User: The target is a DUF6527 family protein from Bacteroidota: MMKFKHVFMTEIPQDPEQGILYVSIQYKVVVHLCACGCKNKVVTRLSPKDWELTFDGNGITLYPSIGNWNFKCQSHYWVKNNSIIDINDKPKVEKRKKKNFFSFFKLF

The starting nanobody, numbered sequentially along its chain, is: EVQLVESGGGLVQAGGSLRLSCAASGSISSIYESGWYRQAPGKQRVVVASITSRGTTRYSNSVKGRFTISRDNAKNTVYLQMNSLKPEDTAVYYCWLLTRNNALYWGQGTQVTVSS

Model: All structures and binding outcomes here come from computer prediction, and none has been measured experimentally.

User: Which way does affinity move with arginine in place of the binder's Ser53?

Model: It is predicted to stay about level, so the starting design remains the running best. Ser53, in CDR2, hydrogen bonds to target Tyr63 through both backbone and side chain. Arginine trades those bonds for a salt bridge with target Glu52, and the binder repositions. The gain and losses may roughly cancel.

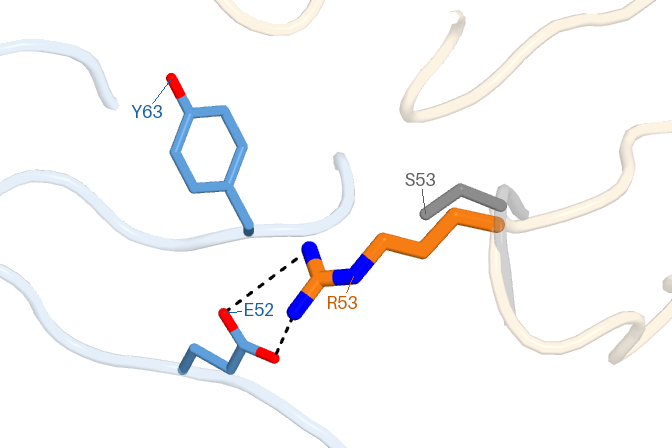
Arginine in place of Ser53 with target Glu52 and Tyr63, showing the old side chain in gray, the new in orange and target residues in blue. Only one of the repeated predictions is pictured each time, with dashes for its possible hydrogen bonds; some don't hold up in repeat predictions, and the text doesn't count them.

User: Does the mutant with aspartate in place of Glu33 gain or lose affinity?

Model: It loses predicted affinity. Glu33, in CDR1, hydrogen bonds to the backbone and side chain of target Ser65. Aspartate keeps the charge but is a carbon shorter, so it may not reach. The mutant cannot be placed reliably on the target, leaving that explanation tentative.

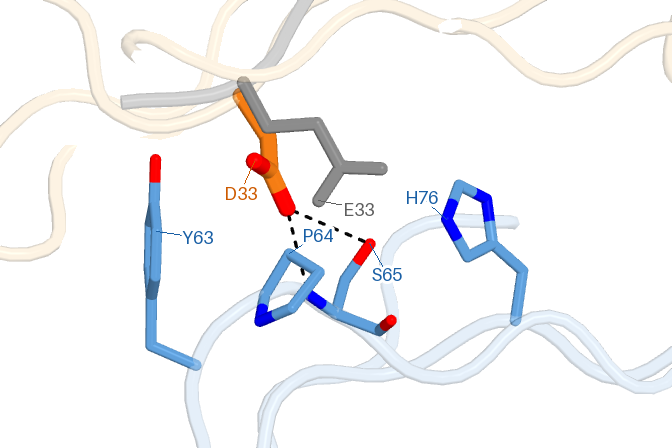
Aspartate in place of Glu33, with target Tyr63, Pro64, Ser65 and His76.

User: What does leucine in place of Tyr32 do to target engagement?

Model: Engagement is predicted to strengthen, making this the running best. Like tyrosine, leucine at this CDR1 position rests against target Tyr63 and Trp78 and keeps a backbone hydrogen bond to Tyr63. The binder's Trp106 also picks up target Pro91. A smaller hydrophobic group may fit between the rings more easily, though the contacts change too little to say.

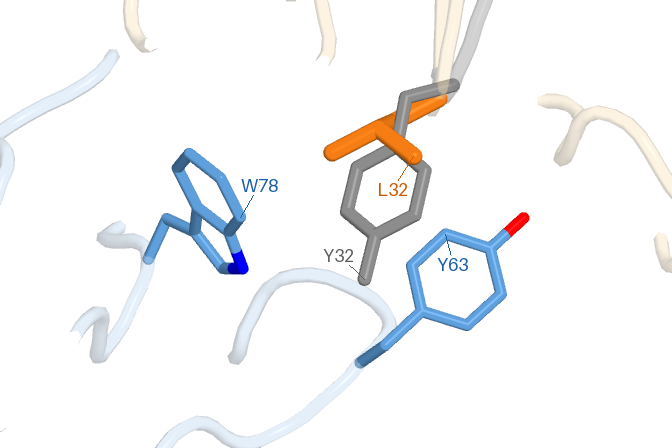
Leucine in place of Tyr32, with target Tyr63 and Trp78.

User: With Leu32 carried forward, where does affinity go with lysine in place of Arg58?

Model: Downward, in the prediction. Arg58, in CDR2, lies against target Trp69 and hydrogen bonds to the backbone and side chain of target Ser65. Lysine keeps Trp69 but bonds to the backbone of target Gly67 instead. Positive charge alone seems insufficient, perhaps because arginine's flat guanidinium offers a wider spread of hydrogen bond donors.

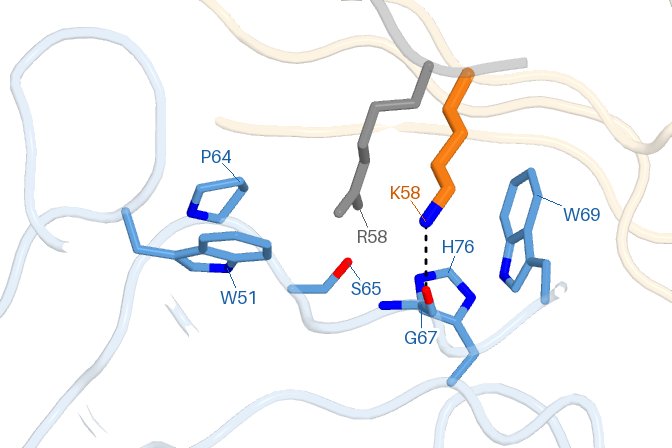
Lysine in place of Arg58, with target Ser65, Gly67 and Trp69.

User: Is affinity gained or lost with leucine in place of Arg54?

Model: The prediction is a loss. Arg54, in CDR2, forms a salt bridge with target Glu52. Leucine cannot pair with a carboxylate and finds no lasting contact of its own, which likely explains the drop.

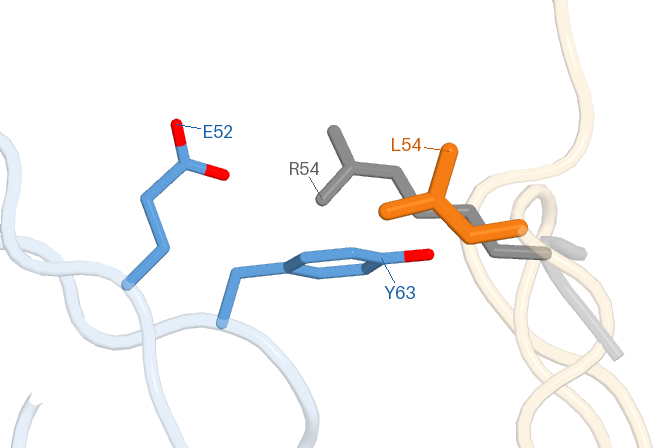
Leucine in place of Arg54, with target Glu52 and Tyr63.

User: What follows for engagement from tryptophan in place of Leu104?

Model: Weaker engagement is expected. Leu104, in CDR3, sits against target Ile87. Tryptophan lies against target Asp89 and Lys90 instead, and the binder's Trp106 loses target Pro91. The large ring seems to exchange a good hydrophobic match for less suitable, charged neighbours.

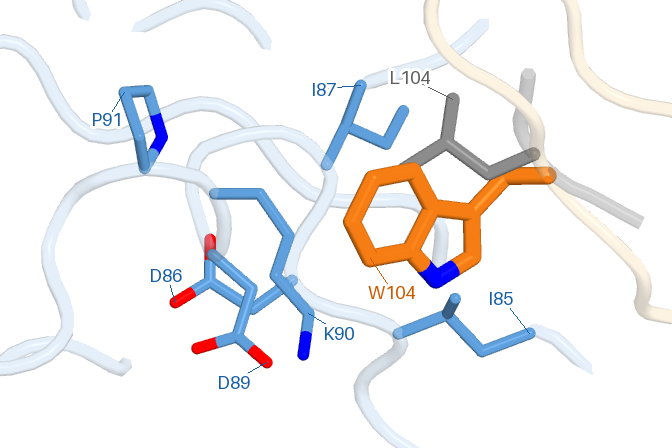
Tryptophan in place of Leu104, with target Ile87, Asp89, Lys90 and Pro91.

User: How does affinity move with tyrosine in place of Arg54, serine in place of Arg58 and valine in place of Leu98?

Model: Sharply downward, by prediction, with no dependable arrangement of the complex. The substitutions remove the charge that pairs with target Glu52, replace the arginine that reaches target Ser65 and Trp69, and shorten the CDR3 side chain touching target Trp78. Their separate shares cannot be told apart.

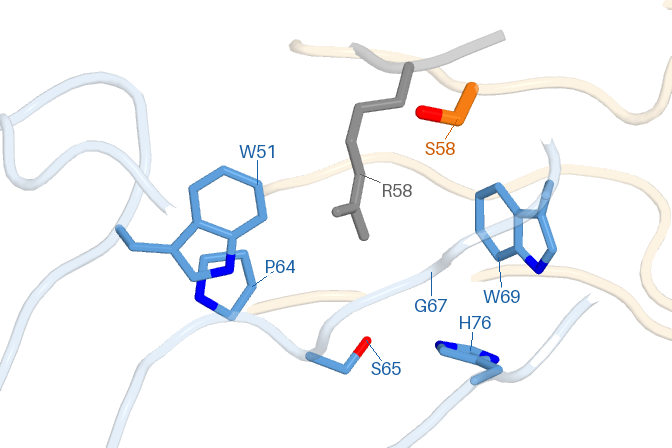
Serine in place of Arg58, with target Ser65, Gly67 and Trp69.

User: Does glutamine in place of Arg58, on its own, gain or lose affinity?

Model: It loses modelled affinity. Glutamine still touches target Trp69 but makes no hydrogen bond to target Ser65. As with lysine, covering the ring appears to be only part of what arginine contributes.

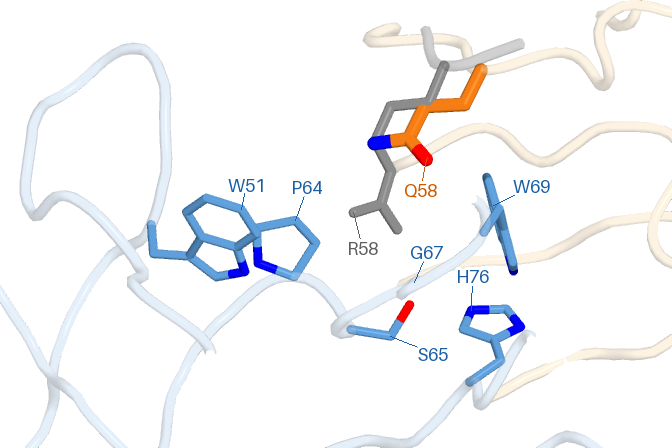
Glutamine in place of Arg58, with target Ser65, Gly67 and Trp69.

User: What is the consequence of methionine in place of Glu33, proline in place of Leu98 and arginine in place of Asn102?

Model: Much weaker predicted engagement, and the binding geometry is uncertain. Methionine lacks the carboxylate that bonds to target Ser65. Proline constrains the backbone where leucine meets target Trp78. Asn102, in CDR3, lies by target Lys80 and Ile85, where arginine could bring like charges together. Any of these could contribute.

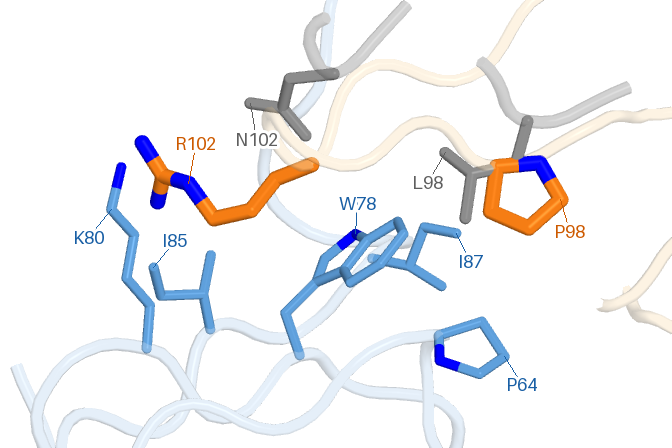
Arginine in place of Asn102 and proline in place of Leu98, with target Trp78, Lys80, Ile85 and Ile87.

User: Which direction does affinity take with lysine in place of Arg54?

Model: Neither, as computed, and the running best keeps arginine. Lysine preserves the salt bridge with target Glu52. Set beside the leucine mutant, this suggests that position 54 mainly needs a positive charge on a long side chain.

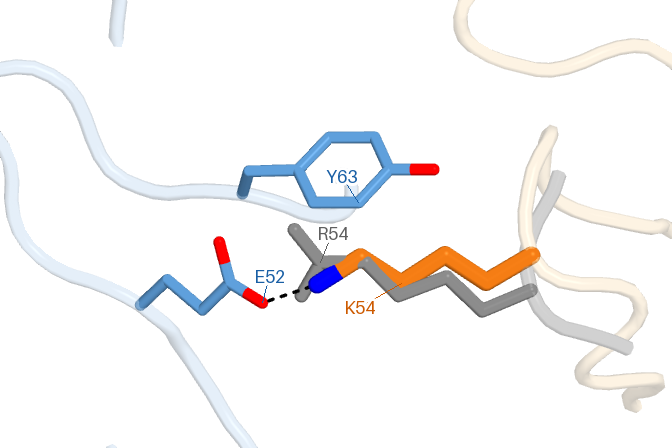
Lysine in place of Arg54, with target Glu52 and Tyr63.

User: Is there a gain or a loss with glutamine in place of Thr52 and isoleucine in place of Thr56?

Model: A predicted gain, and both CDR2 substitutions enter the running best. Thr52 touches target Tyr63 and Pro64, while glutamine keeps only Pro64. Neither residue at 56 holds a consistent contact.

The binder settles differently, however. Its framework Arg45 forms a salt bridge with target Asp89, and its Tyr37 switches from target His76 to the backbone of target Lys90. Binder Leu32 leaves target Trp78, and binder Ser53 loses its backbone bond to target Tyr63. The benefit may come from this rearrangement, and neither substitution can be credited alone.

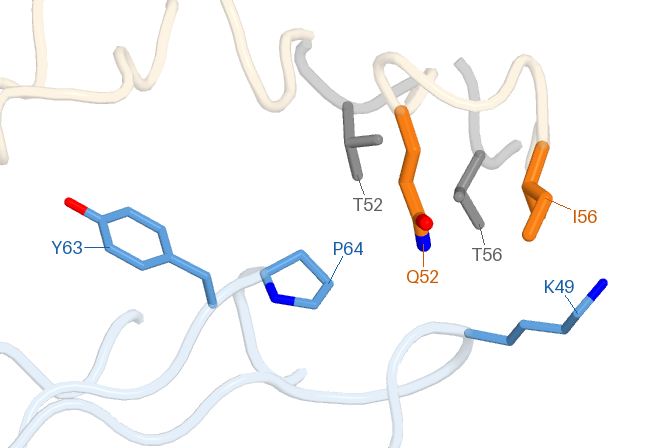
Glutamine in place of Thr52 and isoleucine in place of Thr56, with target Lys49, Tyr63 and Pro64.

User: How does engagement respond to serine in place of Glu33?

Model: It is predicted to weaken greatly, with no trustworthy placement of the binder. Glu33 still bonds to target Ser65 in the running best. Serine can hydrogen bond too, but presumably lacks the necessary reach or charge.

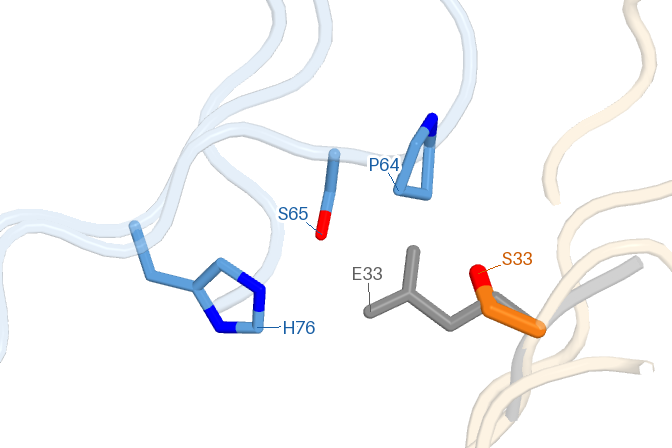
Serine in place of Glu33, with the mutant laid onto the earlier design's pose beside target Pro64, Ser65 and His76.

User: And which way with aspartate in place of Glu33, on this running best?

Model: Steeply downward in the prediction, again without a reliable complex. Since aspartate retains the charge, the likely lesson is that glutamate's length matters for reaching target Ser65.

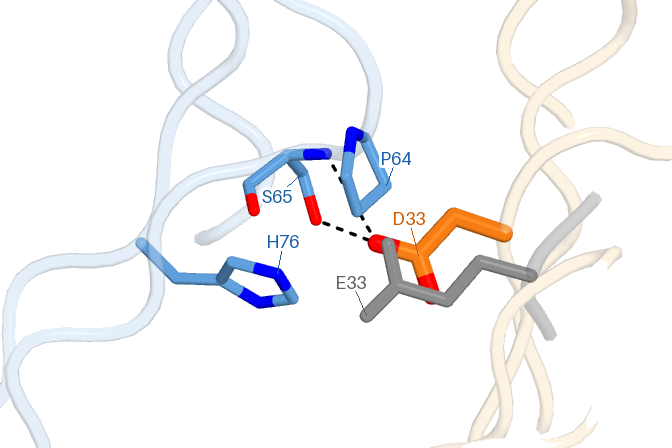
Aspartate in place of Glu33, with target Pro64, Ser65 and His76.

User: Does affinity rise or fall with arginine in place of Ser50, histidine in place of Arg54 and aspartate in place of Asn102?

Model: Predicted affinity falls a long way. Arg50, in CDR2, keeps serine's contact with target Trp69 and adds hydrogen bonds to target Ser65. Asp102 forms a salt bridge with target Lys80, where asparagine has a backbone hydrogen bond. But His54 loses the hold that Arg54 now has on target Lys49, and the binder moves, breaking the bridge between its Arg45 and target Asp89. Attractive new contacts do not ensure a better complex, and no single substitution can be blamed.

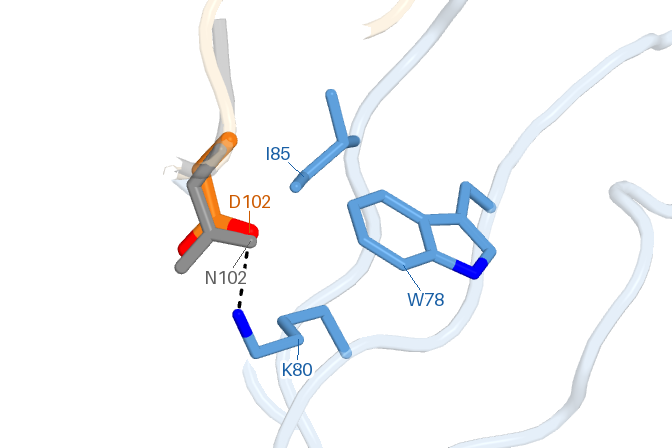
Aspartate in place of Asn102, with the old binder laid onto the new pose beside target Trp78, Lys80 and Ile85.

User: What happens to engagement with glutamate in place of Tyr59?

Model: It is expected to be far weaker. Tyr59, in CDR2, only grazes target Trp69, and glutamate has no persistent partner. The binder reorients, losing its framework contacts with target Asn88, Asp89 and Lys90. So faint an initial contact hardly explains the drop; tyrosine may support the nanobody's own structure.

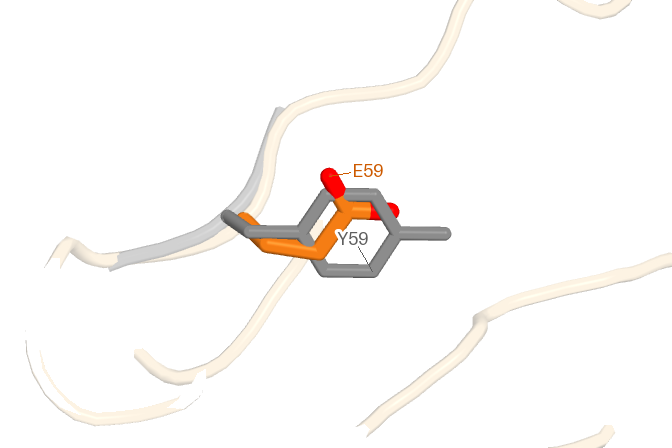
Glutamate in place of Tyr59, with the old binder laid onto the new pose and no target residue near enough to draw.

User: Where does affinity head with valine in place of Arg58?

Model: Downward, as modelled. In the running best, Arg58 touches target Trp69 and bonds to the backbone of target Gly67. Valine keeps the ring contact, but its side chain cannot hydrogen bond. The binder also slides away from target Asn88, Asp89 and Lys90. Arginine's combination of reach and donors again seems hard to replace.

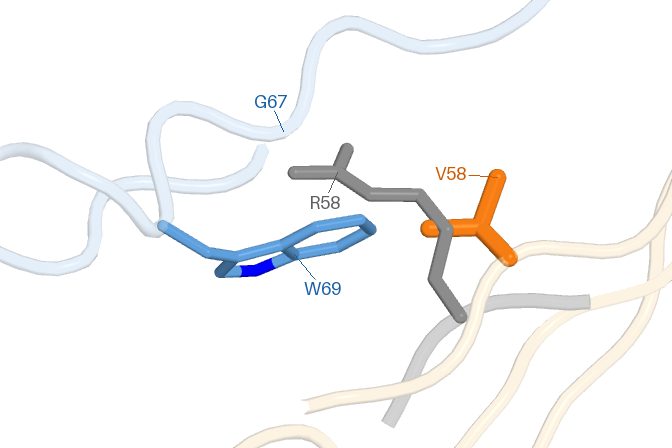
Valine in place of Arg58, with target Gly67 and Trp69.

User: Does the mutant with aspartate in place of Ser53 gain or lose?

Model: It gains predicted affinity and becomes the running best. Ser53 has no regular target partner at this stage, whereas aspartate lies against target Tyr63 and hydrogen bonds to it, plausibly because a carboxylate is a good acceptor for the tyrosine hydroxyl. The binder also readjusts: its Leu32 moves from target Tyr63 to Trp78, and its Glu33 gives up the backbone of target Ser65 while bonding to target His76 and Trp78. Those changes may share in the gain.

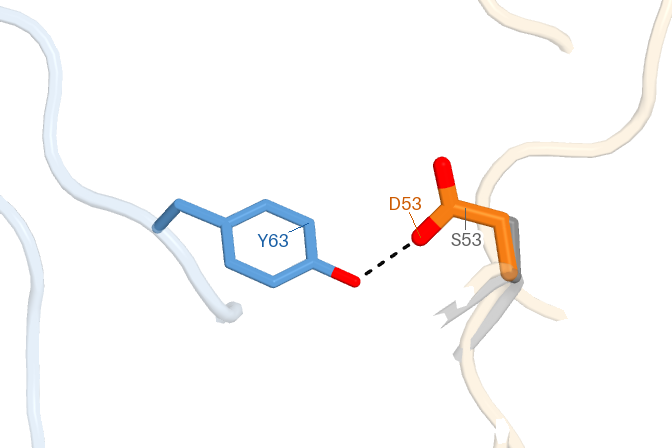
Aspartate in place of Ser53, with the old binder laid onto the new pose beside target Tyr63.

User: What is the effect on engagement of threonine in place of Gln52, aspartate in place of Arg100 and aspartate in place of Asn102?

Model: Stronger predicted engagement, and all three join the running best. The restored Thr52 hydrogen bonds to target Tyr63, replacing glutamine's contacts with target Pro64 and Ser65. In CDR3, Asp100 keeps arginine's backbone bond to target Lys80, while Asp102 turns a hydrogen bond with that lysine into a salt bridge and stays against target Ile85. The binder's Ile56 now meets target Tyr63 too.

More negative charge near Lys80 is a reasonable explanation. However, no substitution is isolated, and Asp102 also appears in an earlier mutant that fares far worse.

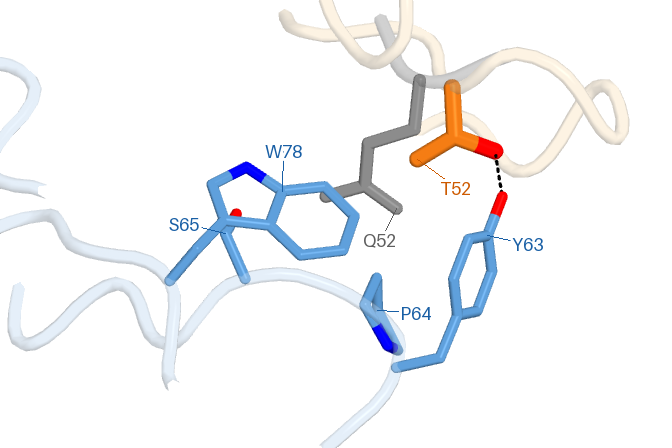
Threonine in place of Gln52, with target Tyr63, Pro64, Ser65 and Trp78.

User: Which way does affinity move with valine in place of Ile56?

Model: It is predicted to hold about steady, so isoleucine stays. Valine, one carbon smaller, only brushes target Tyr63, while the binder's Asp102 makes closer contact with target Lys80. Position 56 seems to tolerate this trimming.

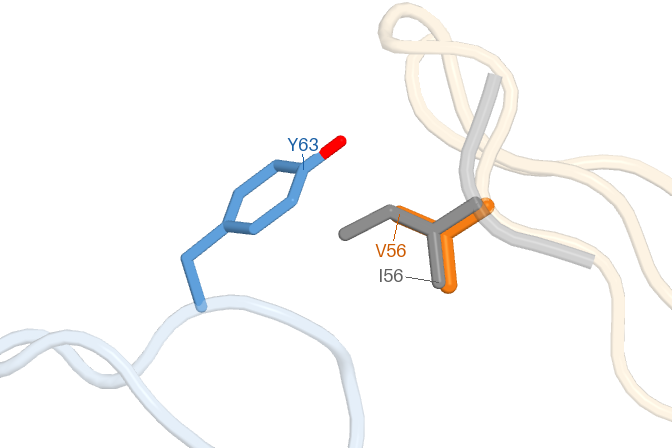
Valine in place of Ile56, with target Tyr63.

User: Which design comes out best overall?

Model: The one carrying Leu32, Asp53, Ile56, Asp100 and Asp102, with position 52 back at threonine. It is predicted to bind far better than the start, through a confidently modelled interface. Its sequence is: EVQLVESGGGLVQAGGSLRLSCAASGSISSILESGWYRQAPGKQRVVVASITDRGITRYSNSVKGRFTISRDNAKNTVYLQMNSLKPEDTAVYYCWLLTDNDALYWGQGTQVTVSS

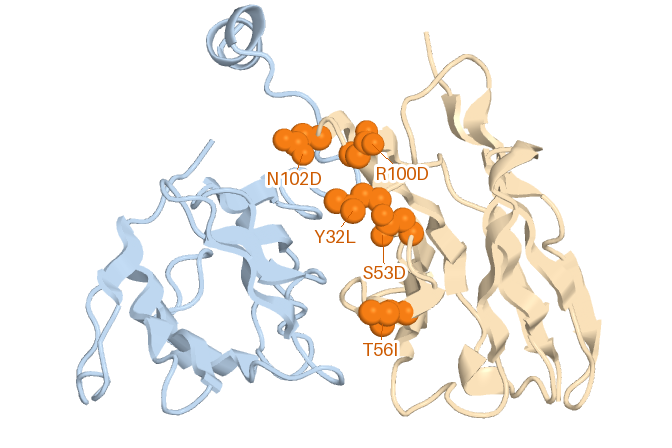
The whole final complex, with the target pale blue, the binder pale orange and side chains that differ from the start as orange spheres.

User: What does this target want from a binder?

Model: The predictions favor hydrophobic cover for its exposed rings and isoleucines, combined with well-placed polar groups. The binder's Leu32 and Leu98 meet target Trp78, and its Trp96, Leu98, Leu104 and Trp106 gather around target Ile87. Framework Tyr37 hydrogen bonds to target Trp69 and His76.

The clearest preferences are glutamate at binder position 33, reaching target Ser65 and Trp78, and arginine at 58, spanning target Pro64, Ser65 and Trp69. Position 54 favors arginine or lysine opposite target Glu52. Target Tyr63 is well served by aspartate at 53, alongside threonine at 52 and isoleucine or valine at 56. Aspartates at 100 and 102 appear to suit target Lys80, though the evidence comes only from combined substitutions.

The predictions argue against shortening Glu33, replacing Arg58 even with lysine, removing the positive charge at 54, enlarging Leu104 to tryptophan, or putting glutamate in place of Tyr59.